Q: The target is a type II toxin-antitoxin system PemK/MazF family toxin from Paenibacillaceae.

Target sequence: MGVTGQVKRGSIVYLSLDPTRGHEQGSFRPLLVVSDGFIQSNPGSTNAFIVPITTKDRSNVMKIPVPADIKVDGALVGKPEWTELSGFSIPNHARSVDLSARNAVVIGEVDPQSDFYLRSVTIVRAILA

Starting binder: MSLKEIRKKRLKEFNEIAFLDPGDRIIFKALYKRAKDRGNEPALEVLMDFVEQLIEEEERRKQ

This is the structural model for those sequences.
């Protein structure tokens, strides 16, 4: 299995969304898992529905700030100084991602009852309605 | 001032934000209208919080 850690609703996973994967530094970023773990599509598939998190482009209209109290374990991805999540979730960029194919690493967790999680999902649902 | 009147005032200010890309404005307005038409108050609340952030950003830029 190419996923490190247990993926569940609210997990913060670290991976690259770059279409071309490799060992090079890419646009790796944290993602918020908003499905109830994996959304199984085939035997052994590890797809999850995610909302990306970014510190870039403050002009994005539908950004939701990450609160100050979300901890991450950056040591798990070679960034031991990275201990807190910062930036914004971008719910209108929500999508399905094969976490195993992208070697996802779970680095933290957000309470699915928290304001940050609920607001992020609220916008995802509003886009679909 | 009622919530409805507050939102109307903030949306008027939002429409006048100079740094916001016209495409972003159109997308926001479409989503807001859909949420309003469907009575989706949780979505309206989140969208208005973002409008407040943008208004504050514009005020900072004018200094």
């Amino acid at each position: 299995m190419g996923v490190t850690g247990q993926v569940k609703r609210g997990s913060i996973v670290y991976l690259s969304l770059d279409p071309t994967r490799g060992h090079e530094q890419g646009s790796f970023r944290p993602l918020l898992v908003v499905s109830d773990g994996f959304i199984q599509s085939n035997p052994g598939s590890t797809n999850a529905f995610i909302v990306p998190i970014t510190t870039k482009d403050r002009s994005n209209v539908m950004k939701i700030p990450v609160p100050a109290d979300i901890k991450v374990d950056g040591a798990l991805v070679g960034k031991p100084e990275w201990t807190e999540l910062s930036g914004f979730s971008i719910p209108n960029h929500a999508r399905s991602v094969d976490l195993s194919a992208r070697n996802a690493v779970v680095i933290g967790e957000v309470d699915p009852q928290s304001d940050f999680y609920l607001r992020s999902v609220t916008i995802v649902r509003a886009i679909l309605a | 001032m009622s919530l409805k009147e507050i939102r109307k005032k903030r949306l008027k200010e939002f429409n006048e934000i100079a740094f916001l890309d016209p495409g972003d404005r159109i997308i926001f307005k479409a989503l807001y209208k859909r949420a309003k038409d469907r009575g989706n108050e949780p979505a309206l609340e989140v969208l208005m919080d973002f409008v407040e952030q943008l208004i504050e950003e514009e005020e900072r830029r004018k200094q």

A: All structures and binding outcomes here are computed predictions, and none has been measured.

Q: Tell me plainly whether L54W helps or harms binding.

A: It is predicted to help, and it is carried forward. The starting binder has no reliable modelled placement, so Leu54's contacts are unknown. Trp54, in the binder's third helix, lies against the target's loop residues Val61 and Met62 and hydrogen-bonds to the backbone of Ser59. The large ring probably gives the binder an anchor on this loop.

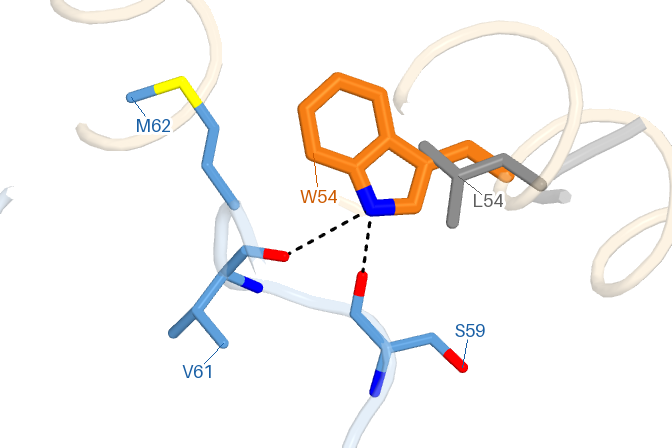
L54W beside the target's Ser59, Val61 and Met62, with the old side chain gray, the new one orange and target residues blue. Throughout, dashed lines are the polar contacts of just the one model drawn; the text counts only contacts that most of the models share.

Q: Is F19Y+L31I an upgrade over the best design so far?

A: No, it is predicted to be a sideways move and is not kept. The binder's loop residue Phe19 rests on the target's Ser59, which Tyr19 only grazes. In the second helix, Leu31 packs against the target's Met62, Ala126 and Ile127, while Ile31 hardly reaches them. The binder's Arg34 also loses a hydrogen bond to the target's Ile127 backbone. The contacts don't explain why these losses are tolerated.

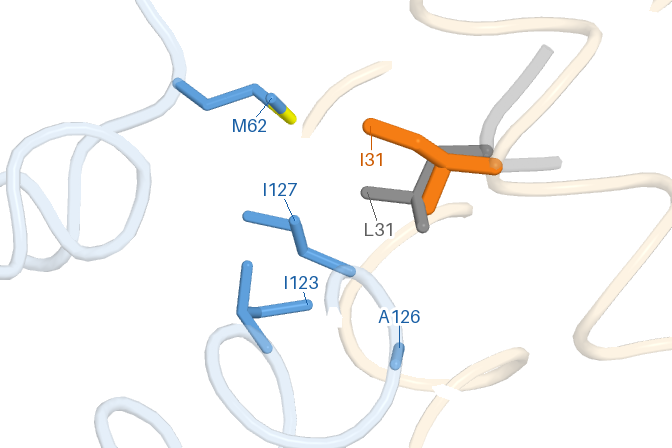
L31I with the target's Met62, Ile123, Ala126 and Ile127.

Q: Briefly: F50M and binding?

A: It improves predicted binding and is kept. In the third helix, Met50 retains Phe50's packing against the target's Met62, Ile64 and Ile123, but not Lys63. The binder's Phe14, Leu20 and Asp24 gain contact with the target's Val61, while contacts with Ser59 and Asn60 are lost, including Trp54's hydrogen bond. Flexible methionine may fit this hydrophobic patch more easily than a rigid ring, letting the binder settle differently.

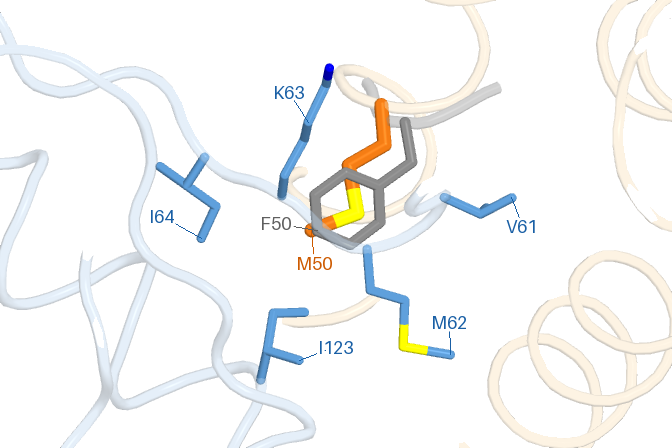
F50M with the target's Val61, Met62, Lys63, Ile64 and Ile123.

Q: True or false: relative to the best design so far, L20F+F28S would favor binding.

A: False; it is predicted to disfavor binding and is dropped. The binder's loop residue Leu20 and second-helix Phe28 both cover the target's Val61, and Phe28 also covers Met62. Phe20 makes no lasting contact, and small, polar Ser28 only skims the pair. Lost hydrophobic packing probably outweighs gains such as a salt bridge from the binder's Glu57 to the target's Lys63, though neither substitution can be blamed alone.

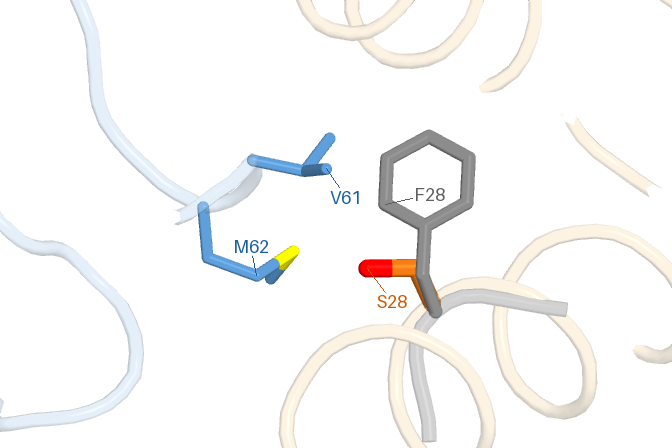
F28S with the target's Val61 and Met62.

Q: Should I prioritize F28I when choosing which binders to make?

A: There is no particular reason to; predicted binding is about unchanged, so Phe28 stays. Ile28 packs against the target's Val61 and Met62 just as the ring does, suggesting that this position needs hydrophobic bulk but not necessarily an aromatic group.

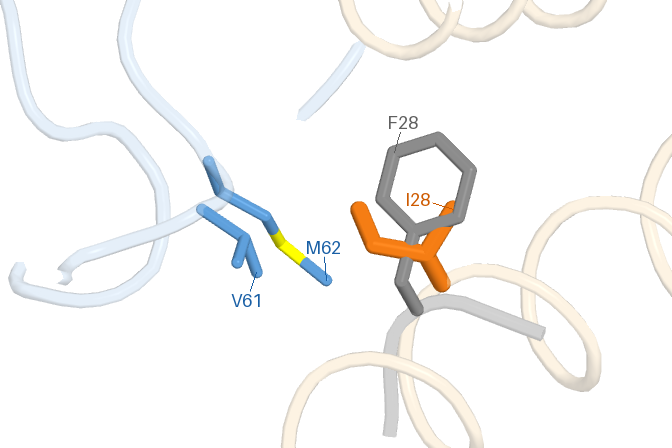
F28I with the target's Val61 and Met62.

Q: What outcome would you anticipate from L20V+D24E?

A: A predicted improvement, and both are carried forward. Val20 gives up Leu20's contact with the target's Val61 and only brushes Asn60. In the second helix, Glu24 keeps Asp24's packing on Val61 and adds a hydrogen bond to the target's Met62 backbone. The binder's Val46 also gains contact with the target's Ile64. Glutamate's longer reach may explain the gain, but the substitutions are not separated.

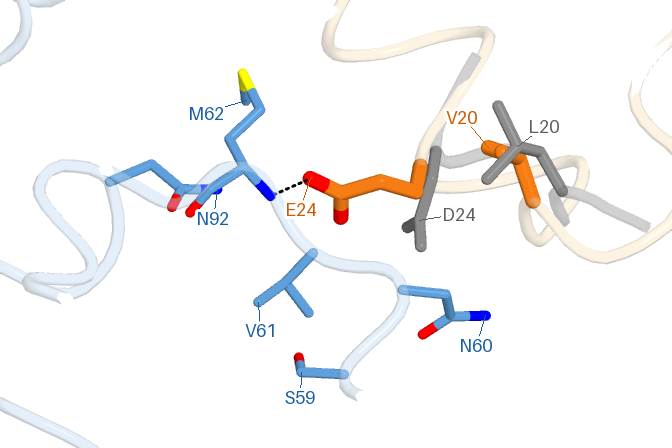
D24E and L20V with the target's Ser59, Asn60, Val61, Met62 and Asn92.

Q: Does F19D+R34K help or harm binding?

A: It helps in the prediction, and both are kept. Phe19 by now only grazes the target's Asn60, and Asp19 has no steady contact in this variant. In the second helix, Arg34 hydrogen-bonds to the target's Ala126 backbone, whereas Lys34 bonds to the backbones of Ala126, Ile127 and Ala129 and packs against Ala129. These end the target's last helix and its chain, where exposed carbonyls suit a positive group. That is a plausible cause, though Asp19 may contribute, and the binder's Glu24 also gains contact with the target's Asn60.

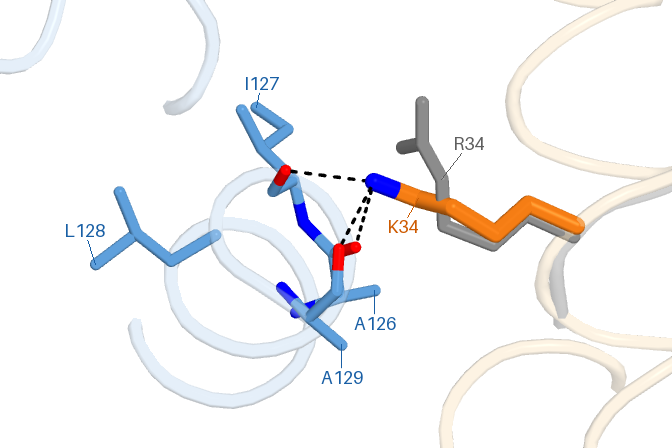
R34K with the target's Ala126, Ile127, Leu128 and Ala129.

Q: Is F28A an upgrade?

A: No, it is a predicted downgrade and is set aside. Phe28 covers the target's Val61 and Met62, but alanine's methyl group scarcely reaches Met62. As the only substitution here, it gives direct evidence that bulk matters at this position.

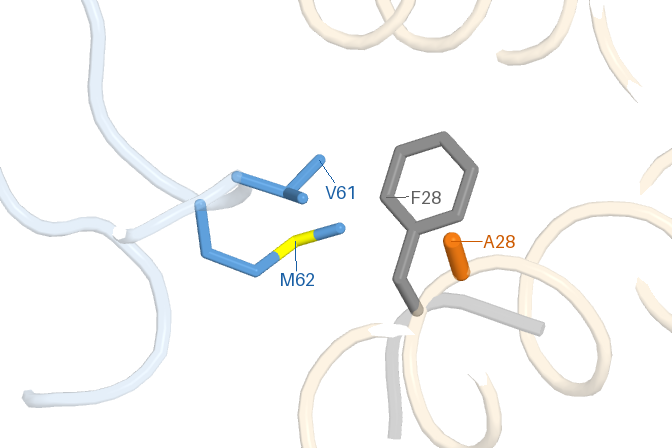
F28A with the target's Val61 and Met62.

Q: Briefly: E45Q+W54F and binding?

A: The pair improves computed binding and is carried forward. Neither Glu45 nor Gln45, in the third helix, holds a contact with the target. Trp54 at this stage packs only against the target's Val61, while Phe54 lies along Ser59, Asn60 and Val61. The binder's Leu47 gains the target's Met62, and its Arg38 loses the target's Ala129. The smaller ring may sit better on the loop, though removing Glu45's charge could also matter.

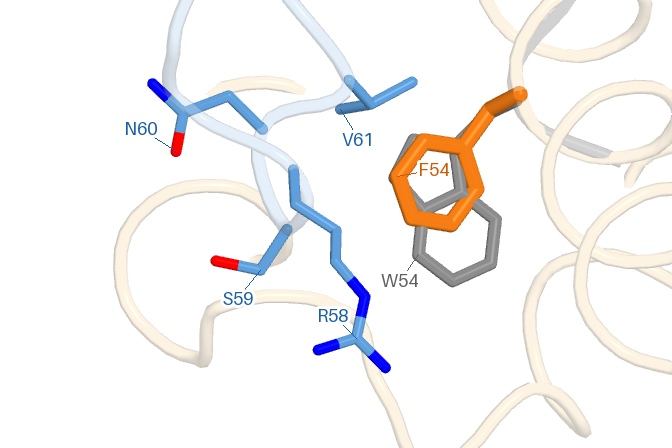
W54F with the target's Arg58, Ser59, Asn60 and Val61.

Q: True or false: G23E+F28A would favor binding.

A: False; it is expected to disfavor binding and is not kept. Binder position 23, in the second helix, makes no steady contact as glycine or glutamate. Ala28 again loses most of the packing against the target's Val61 and Met62. That probably explains the decline, given how F28A fares alone.

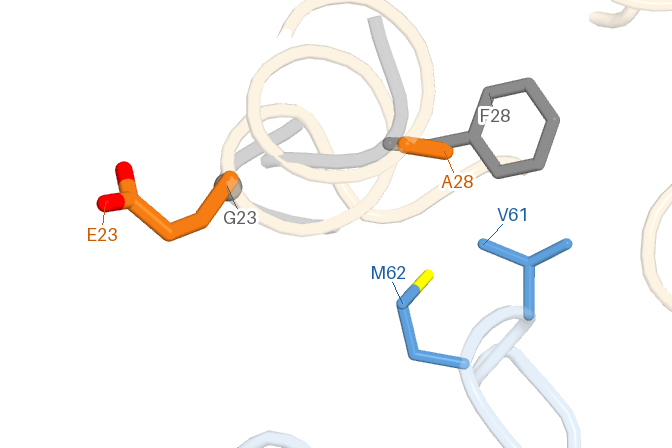
F28A and G23E with the target's Val61 and Met62.

Q: Should I prioritize E16D+Q53M?

A: Not particularly; modelled binding is about the same, and neither is adopted. Binder position 16, in the first helix, has no lasting target contact with either acid. In the third helix, Gln53 packs against the target's Pro65, and Met53 extends this to Lys63 and Phe88, without an evident benefit.

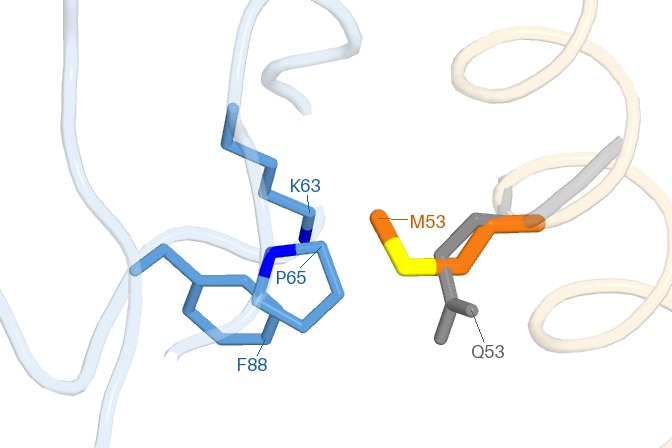
Q53M with the target's Lys63, Pro65 and Phe88.

Q: What would you anticipate from I27A+F28A?

A: A predicted decline, so both are dropped. The second helix's Ile27 only brushes the target's Met62 and Asn92, and Ala27 brushes just Met62. Ala28 largely uncovers the target's Val61 and Met62. The binder's Glu24 and Leu47 also lose packing against Met62, and its Asp21 loses a backbone hydrogen bond with the target's Ser59. F28A could account for the decline, leaving Ile27's importance unclear.

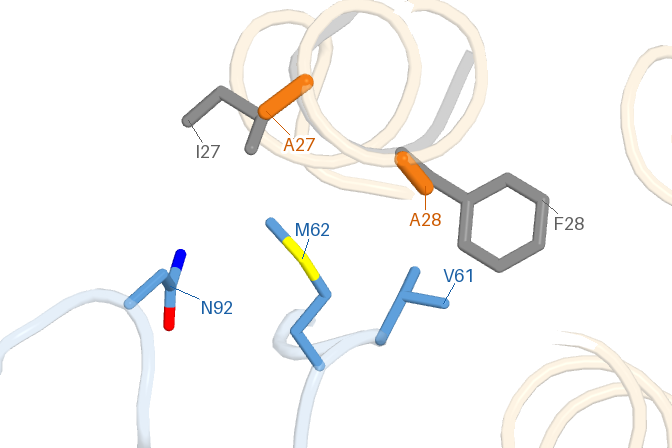
F28A and I27A with the target's Val61, Met62 and Asn92.

Q: Tell me plainly whether K34M+V51W helps or harms.

A: It harms predicted binding severely and is discarded. Methionine has no charged amino group, so Lys34's hydrogen bonds to the target's Ala126, Ile127 and Ala129 vanish. In the third helix, Trp51 only grazes the target's Val61, as Val51 does. The binder's Asp21 and Leu47 also lose the target's Ser59 and Met62, respectively. The missing hydrogen bonds are a likely cause, but the bulky tryptophan may also disturb the binder's helices.

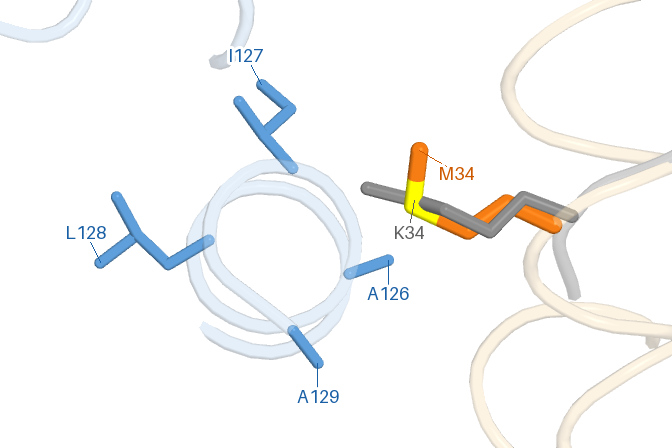
K34M with the target's Ala126, Ile127, Leu128 and Ala129.

Q: Is D21M+F28V an upgrade?

A: No, the prediction is a downgrade, and it is not kept. The binder's loop residue Asp21 rests on the target's Ser59 and shares a backbone hydrogen bond with it. Met21 does neither, perhaps because the loop shifts. Val28 retains the target's Val61 but misses Met62, which the binder's Leu47 also loses. Either substitution could be responsible.

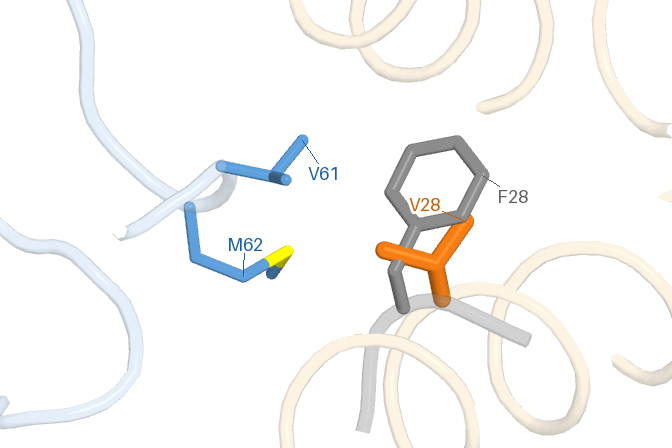
F28V with the target's Val61 and Met62.

Q: Briefly: Q53M alone and binding?

A: Essentially no predicted effect, so Gln53 stays. Met53 again adds the target's Lys63 and Phe88 to the Pro65 contact. Touching more residues does not necessarily improve a design, and this patch may simply contribute little.

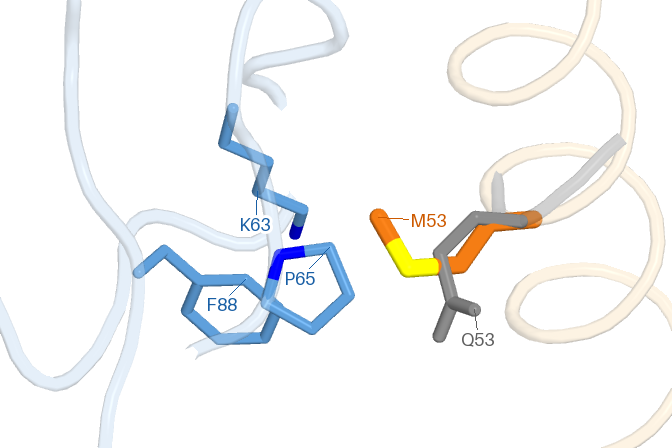
Q53M with the target's Lys63, Pro65 and Phe88.

Q: True or false: E24D+M50F would favor binding.

A: False; it is predicted to disfavor binding and is dropped. Glu24 hydrogen-bonds to the target's Val61 and Met62 backbones, while the shorter Asp24 merely skims the loop. Phe50 keeps Met50's partners and adds the target's Val61, and the binder's Gln53 gains a hydrogen bond to the target's Lys63 backbone. However, the binder's Asp21 and Leu47 lose their hold on the target's Ser59 and Met62. Both substitutions reverse changes from earlier improved variants, so both may contribute.

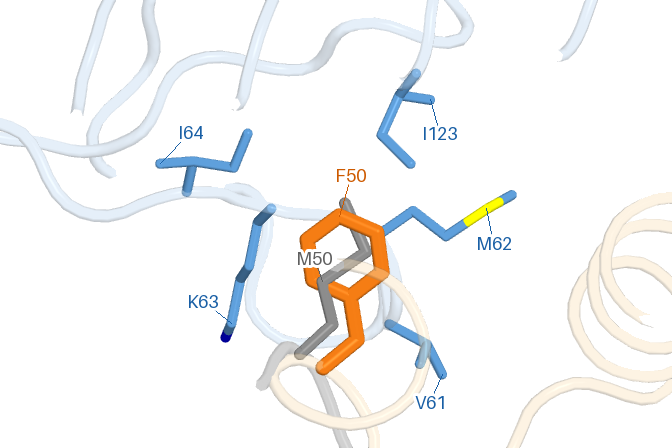
M50F with the target's Val61, Met62, Lys63, Ile64 and Ile123.

Q: Which design is best overall?

A: The variant that adds E45Q+W54F. Relative to the start it carries F19D+L20V+D24E+R34K+E45Q+F50M+L54F, with far better predicted binding and a confidently modelled interface.

Final binder: MSLKEIRKKRLKEFNEIADVDPGERIIFKALYKKAKDRGNEPALQVLMDMVEQFIEEEERRKQ

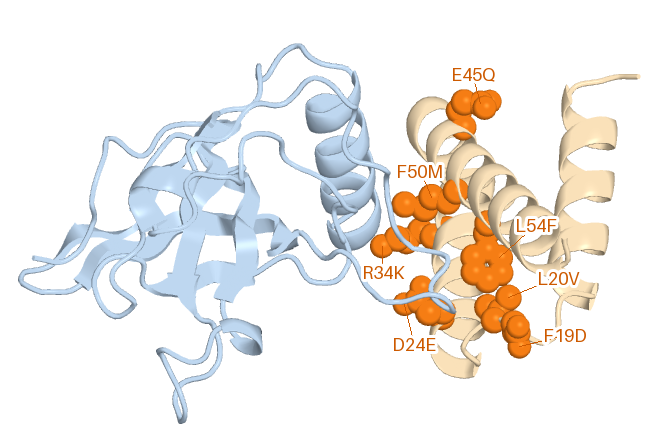
The whole final complex, with the target pale blue, the binder pale orange and side chains that differ from the start as orange spheres.

Q: What does this target want from a binder?

A: The predictions favor hydrophobic cover for the target's loop around Val61 and Met62 and for its last helix. On the binder, that means phenylalanine or isoleucine at 28, methionine at 50 and an aromatic ring at 54, with phenylalanine in the best design. Phe14, Leu31, Val46 and Leu47 add supporting packing.

They also favor polar contacts with exposed target backbone: Glu24 reaching Val61 and Met62, Asp21 beside Ser59, and Lys34 at the end of the target's chain. In the final model, the binder's Asp19, Asp49 and Glu57 form salt bridges with the target's Arg58, Arg119 and Lys63, respectively, though their individual value is untested.

The predictions argue most clearly against a small side chain at binder position 28. Variants that shorten Glu24, replace Asp21 or put methionine at 34 alongside tryptophan at 51 also fare worse, though each involves paired substitutions. Extra hydrophobic contact at 53 brings no predicted gain.